# Fitting a nanobody to a pentapeptide repeat protein

A lone tyrosine stands among the small, polar and charged side chains on one face of our target, a pentapeptide repeat-containing protein from Nocardia. The starting nanobody meets this face with its CDR2 and CDR3 loops. All structures and binding outcomes here are computed predictions, and none comes from an experiment.

Target sequence: MPTAPRSRPRRPAESPRDDFADDTTIDEVEFTGTDLTRAETHALGIEGCRFDNCRFGGIMRGVTVYESELSVCDLANLLADECSMAECVISTSRLTGMSWTAGSWRDVLLDGTRADLTSFRYSKLRTVVFRDCDLRQADFEGVEFRNVVFEHCDLTGARFTGTAPRHNLRFTDCTLADIDGVAGLHGATVDGGDLIGLAASLAREAGIIVRW

Starting nanobody: EVQLVESGGGLVQPGGSLTLSCAASGFTFSKRAMAWYRQAPGKKRELVAGISASGSTKYMDSVKGRFTISRDNAKNSVYLQMNSLRAEDTAVYYCATNRKRGRGIFVDEDDADLWGQGTLVTVSS

Residues are numbered sequentially along each chain, without an antibody numbering scheme. Each design is compared with its parent, the best design so far.

## Design 1: Arg101Thr and Arg103Ser

Q: In the binder's CDR3, Arg101 lies against target Gly62 and forms a salt bridge with target Glu82, while Arg103 presses against the target's like-charged Lys124. What happens when they become threonine and serine?

A: Predicted affinity increases, and this design becomes the parent. Thr101 still rests on Glu82, and Ser103 only grazes target Ser84 and Ser104. Relief from repulsion near Lys124 may outweigh the lost salt bridge, though neither mutation is tested alone.

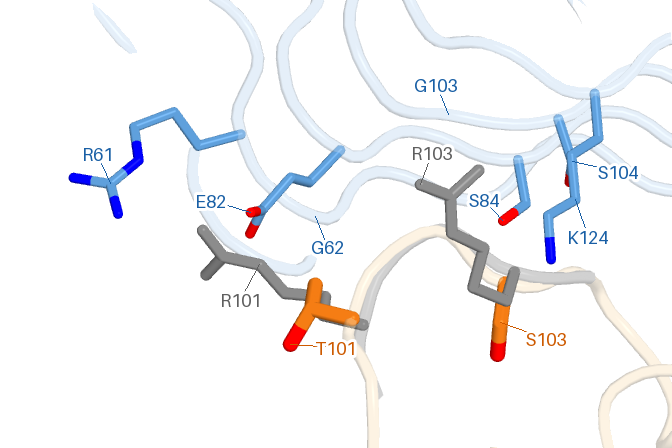
Arg101Thr and Arg103Ser, with old side chains in gray, new ones in orange and target residues, including Glu82 and Lys124, in blue. In every panel, a dashed line is a polar contact in that particular model; a bond that most other predictions lack is treated as absent in the text.

## Design 2: Asp110Pro and Asp111Asn

Q: Further along CDR3, Asp110 forms a salt bridge with target Arg146, and Asp111 with target Lys124 and Arg126. How do proline and asparagine fare in their places?

A: The design is predicted to bind far worse, and it cannot be placed reliably on the target. Removing two negative charges beside a basic patch is a likely cause, and proline may also distort the loop.

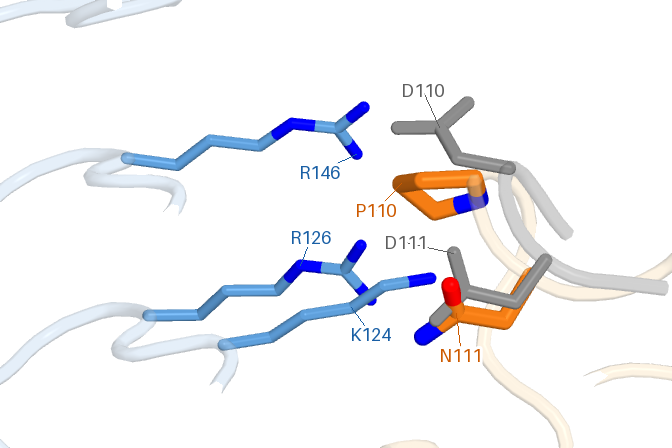
Asp110Pro and Asp111Asn, overlaid on the parent's pose near target Lys124, Arg126 and Arg146.

## Design 3: Thr101Arg and Asp110Pro

Q: Binder Thr101 touches target Glu82, and binder Asp110 pairs with target Arg146. What if arginine returns at 101, together with proline at 110?

A: The predicted effect is strongly negative, with no dependable binding geometry. Since the starting design accommodates Arg101, suspicion falls on proline, which removes a charge and restricts the backbone.

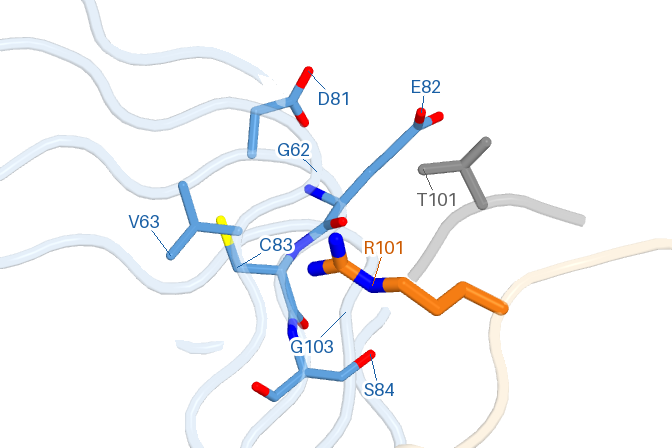
Thr101Arg, overlaid on the parent's pose near target Gly62 and Glu82.

## Design 4: Ile105Leu

Q: Ile105 of CDR3 nestles among target Thr64, Tyr66, Ser84 and Ala86. How does its isomer leucine compare?

A: Predicted affinity decreases sharply, and the new contacts are too uncertain to describe. Leucine is similarly hydrophobic but branches one carbon further from the backbone, so this spot on the target's strands probably selects for shape.

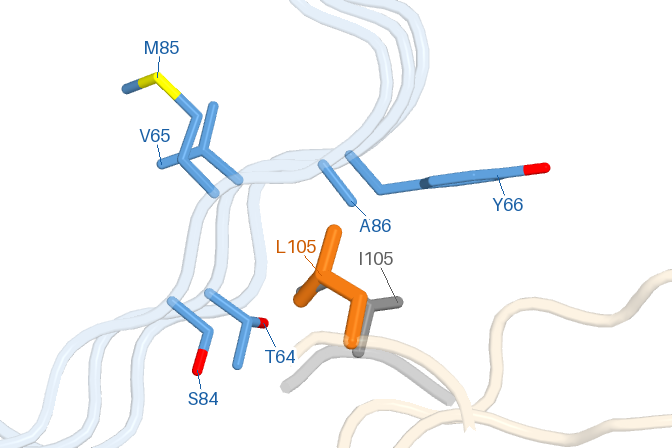
Ile105Leu among target Thr64, Tyr66, Ser84 and Ala86.

## Design 5: Asp110Glu

Q: Binder Asp110 lies against target Arg146, pairing with its charge. What does the longer glutamate do?

A: Predicted affinity is essentially unchanged, so the parent stays. Glu110 keeps the bridge to Arg146 and adds one to target Arg126, but it also approaches the target's negative Glu144. The added attraction and repulsion may cancel.

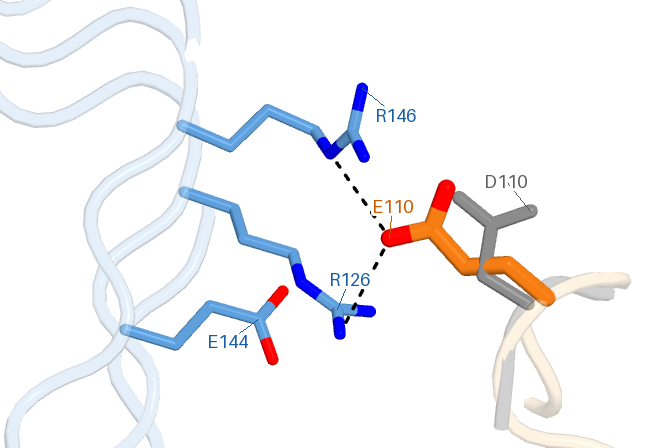
Asp110Glu with target Arg126, Glu144 and Arg146.

## Design 6: Ser54Gln and Ser56Gly

Q: In CDR2, Ser54 and Ser56 both hydrogen bond to target Glu47, and Ser56 also leans on target Tyr66. What follows from glutamine at 54 and glycine at 56?

A: This pair is predicted to bind worse. Gln54 reaches target Thr25 and hydrogen bonds to target Thr64, while Gly56 makes no lasting contact. The new interactions apparently do not repay the loss of both hydroxyls at Glu47 and the packing against Tyr66.

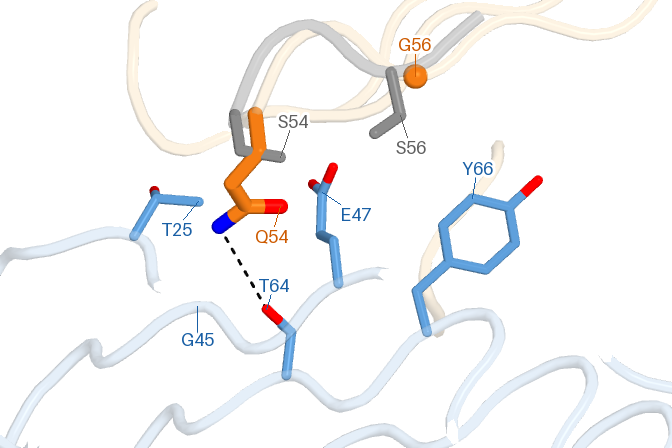
Ser54Gln and Ser56Gly near target Thr25, Glu47, Thr64 and Tyr66.

## Design 7: Ile105Ser and Phe106Met

Q: Binder Ile105 and Phe106 both contact target Tyr66, with Ile105 also covering its neighbours. What if they become serine and methionine?

A: The predicted effect is large and negative, and no clear pose emerges. Serine gives up nonpolar bulk and methionine lacks a flat ring, so either could weaken the packing around the tyrosine.

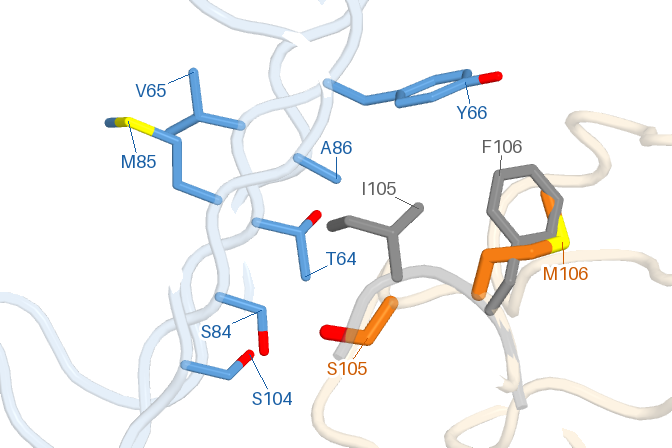
Ile105Ser and Phe106Met, overlaid on the parent's pose near target Thr64, Tyr66 and Ala86.

## Design 8: Thr101Lys and Asp110Glu

Q: Binder Thr101 sits against target Glu82, and binder Asp110 against target Arg146. How does the combination of lysine at 101 and glutamate at 110 do?

A: Predicted affinity decreases. Lys101 touches Glu82 without forming a salt bridge, and Glu110 behaves as in design 5. Binder Gly102 loses its hydrogen bond to target Ser84, and binder Asp111 its packing against target Lys124. Because Asp110Glu alone is neutral, lysine is the likelier cause, perhaps by shifting the loop.

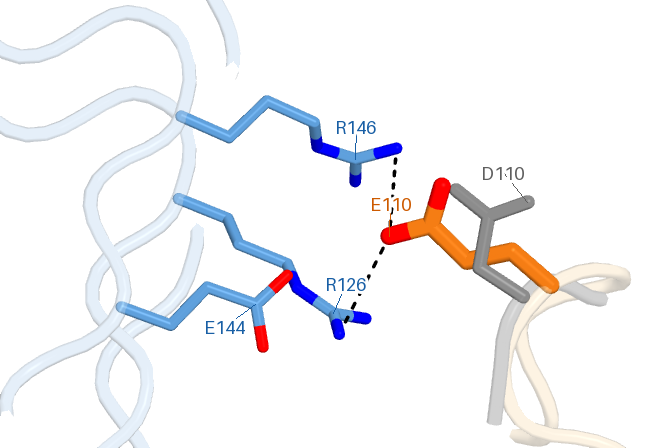
Asp110Glu beside target Arg126, Glu144 and Arg146.

## Design 9: Gly104Thr and Asp111Glu

Q: The backbone of binder Gly104 hydrogen bonds to target Ser84 and Ser104, while binder Asp111 bridges target Lys124 and Arg126. What comes of threonine at 104 and glutamate at 111?

A: The design is predicted to bind much worse, and its position on the target is unresolved. Threonine may crowd a close backbone approach, or glutamate may overreach its partners.

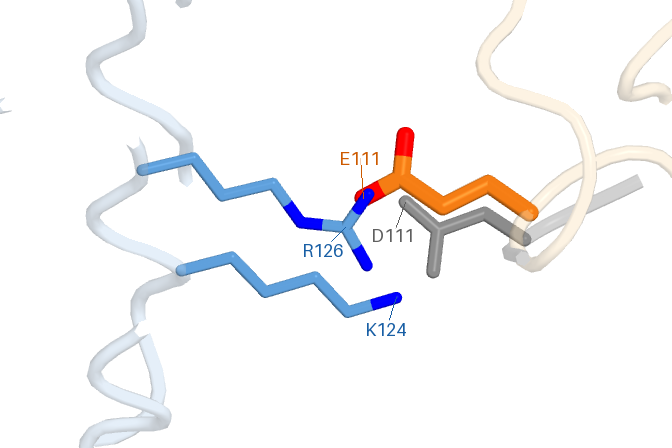
Asp111Glu with target Lys124 and Arg126.

## Design 10: Ser56Val and Asp110Phe

Q: Binder Ser56 contacts target Glu47 and Tyr66, and binder Asp110 pairs with target Arg146. What happens with hydrophobic valine and phenylalanine there?

A: There is a steep decrease in predicted affinity, with no trustworthy pose. Valine cannot offer serine's hydrogen bond, nor phenylalanine a salt bridge, so both may leave charged target residues without a partner.

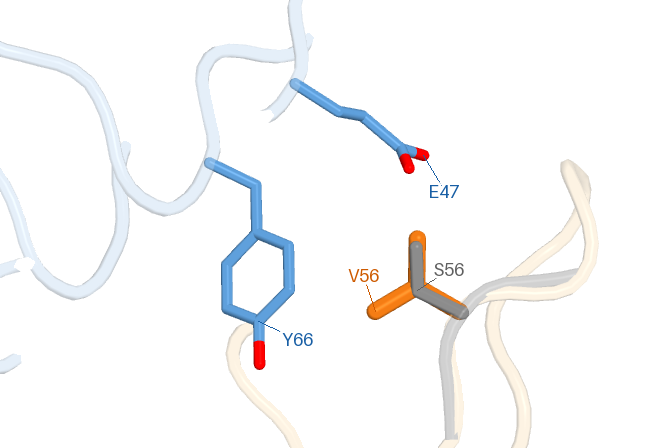
Ser56Val, overlaid on the parent's pose near target Glu47 and Tyr66.

## Design 11: Thr101Tyr

Q: Binder Thr101 rests on target Glu82. What does tyrosine, which carries its hydroxyl on a large ring, do here?

A: Its predicted effect is strongly negative, leaving the binding mode uncertain. Size alone is an incomplete explanation, since arginine fits in the starting design. A rigid ring may be harder to accommodate than a flexible chain.

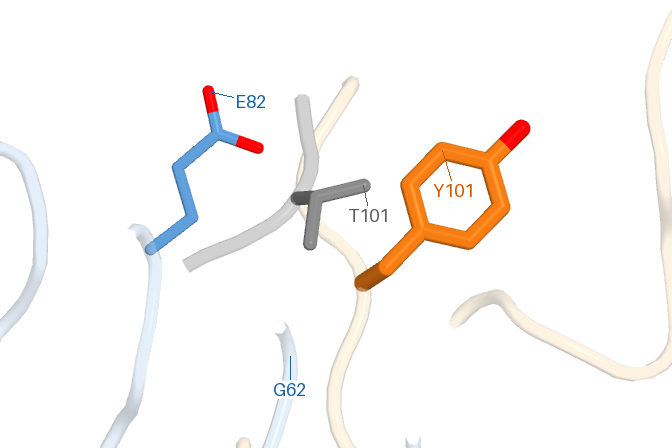
Thr101Tyr, overlaid on the parent's pose near target Gly62 and Glu82.

## Design 12: Ser56Gln and Gly102Met

Q: Binder Ser56 hydrogen bonds to target Glu47, and the backbone of binder Gly102 bonds to target Glu82, Ser84 and Ser104. How do glutamine at 56 and methionine at 102 fare?

A: Predicted affinity decreases greatly, and no reliable contacts can be read. A side chain at 102 could push the loop away from its backbone partners, although the longer residue at 56 may contribute.

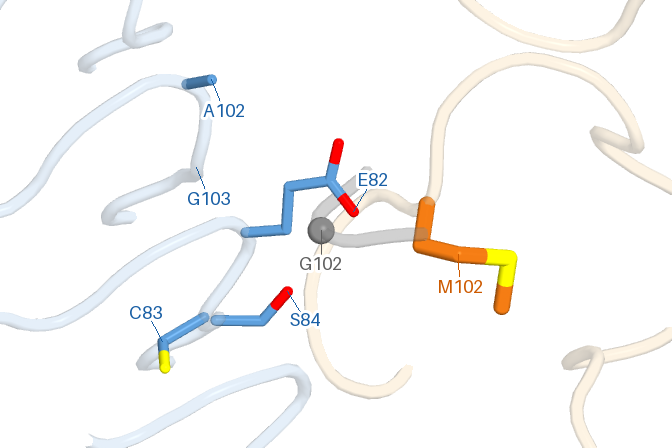
Gly102Met, overlaid on the parent's pose near target Glu82, Cys83 and Ser84.

## Design 13: Lys31Asn and Phe106Val

Q: Lys31 in CDR1 has no consistent target contact in this parent, while binder Phe106 lies against target Tyr66. What if they become asparagine and valine?

A: The nanobody is predicted to bind far worse and finds no well-defined position. Losing the aromatic contact with Tyr66 is the simplest explanation, but a role for Lys31Asn cannot be excluded.

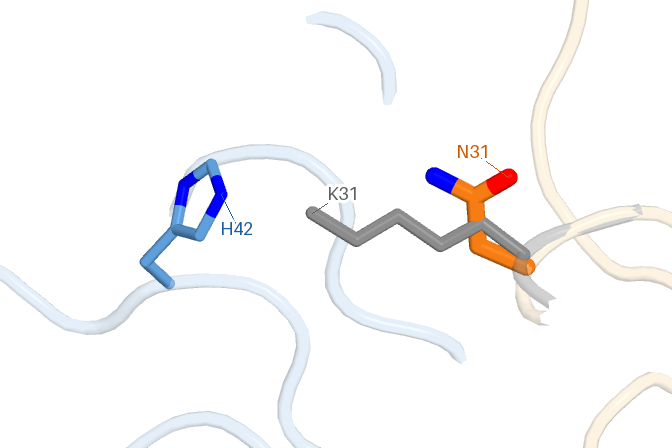
Lys31Asn, overlaid on the parent's pose near target His42.

## Design 14: Ser54His

Q: Ser54 in CDR2 hydrogen bonds to target Glu47. What happens when histidine replaces it?

A: The predicted effect is positive, making this the new parent. His54 gives up Glu47, hydrogen bonds to target Thr25 and settles against both Thr25 and target Gly45. The ring probably covers surface that serine cannot reach. Unlike in design 6, binder Ser56 remains to hold Glu47.

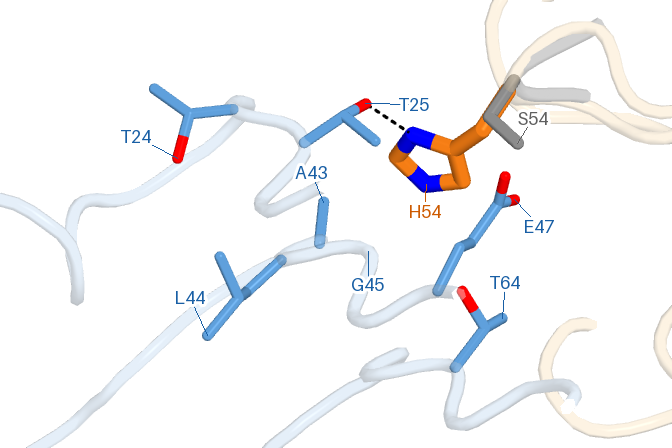
Ser54His near target Thr25, Gly45 and Glu47.

## Design 15: Asp110Glu

Q: With His54 in place, binder Asp110 still pairs with target Arg146. How does glutamate do in this background?

A: The design is predicted to bind about as well as its parent, which is kept. Glu110 preserves the bridge to Arg146, while binder Asp108 loses its own to that arginine. Either acid seems adequate at 110.

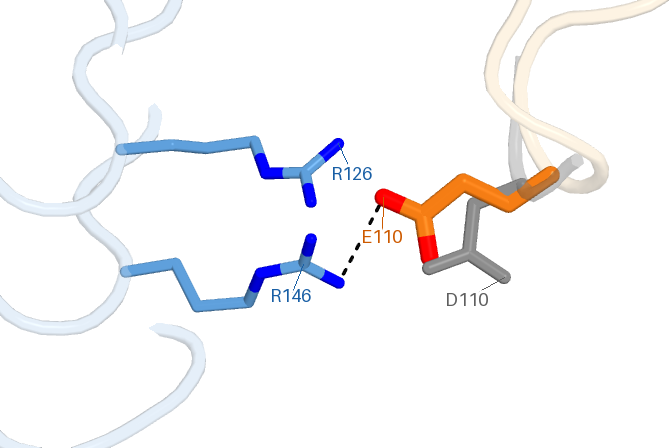
Asp110Glu with target Arg126 and Arg146.

## Design 16: Asp108Phe

Q: Asp108 of CDR3 forms salt bridges with target Arg106, Arg126 and Arg146. What does phenylalanine do in its place?

A: Predicted affinity decreases sharply, and the complex has no convincing arrangement. The arginine cluster probably needs a compact negative partner, which a bulky neutral ring cannot be.

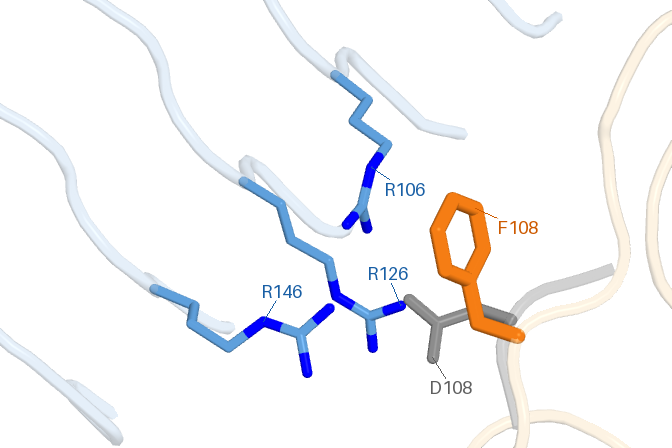
Asp108Phe, overlaid on the parent's pose near target Arg106, Arg126 and Arg146.

## What this target wants from a binder

The best overall is design 14, carrying Ser54His, Arg101Thr and Arg103Ser. It is predicted to bind far better than the starting nanobody, with moderate confidence in the modelled interface.

Final nanobody: EVQLVESGGGLVQPGGSLTLSCAASGFTFSKRAMAWYRQAPGKKRELVAGISAHGSTKYMDSVKGRFTISRDNAKNSVYLQMNSLRAEDTAVYYCATNRKTGSGIFVDEDDADLWGQGTLVTVSS

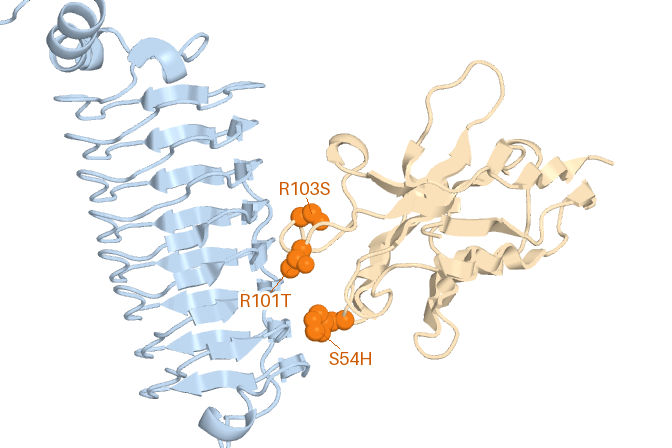
The final complex, with the target in pale blue, the binder in pale orange and the side chains changed from the start as orange spheres.

The predictions favor a closely fitted hydrophobic pair at target Tyr66: isoleucine at binder position 105, where even leucine is costly, and probably an aromatic ring at 106. Nearby, binder Gly102 and Gly104 hydrogen bond through their backbones and look best left alone, though each is changed only alongside another mutation.

Small, neutral, polar residues are favored at binder positions 101 and 103. Avoid tyrosine at 101, and probably positive charge at either position. Facing the target's basic patch of Arg106, Lys124, Arg126 and Arg146, the predictions favor acids at binder positions 108, 110 and 111. Aspartate and glutamate both serve at 110, but every design that removes one of these charges is predicted to bind far worse.

In CDR2, the favored pairing is histidine at 54, against target Thr25 and Gly45, with serine at 56 to keep a hydroxyl on target Glu47.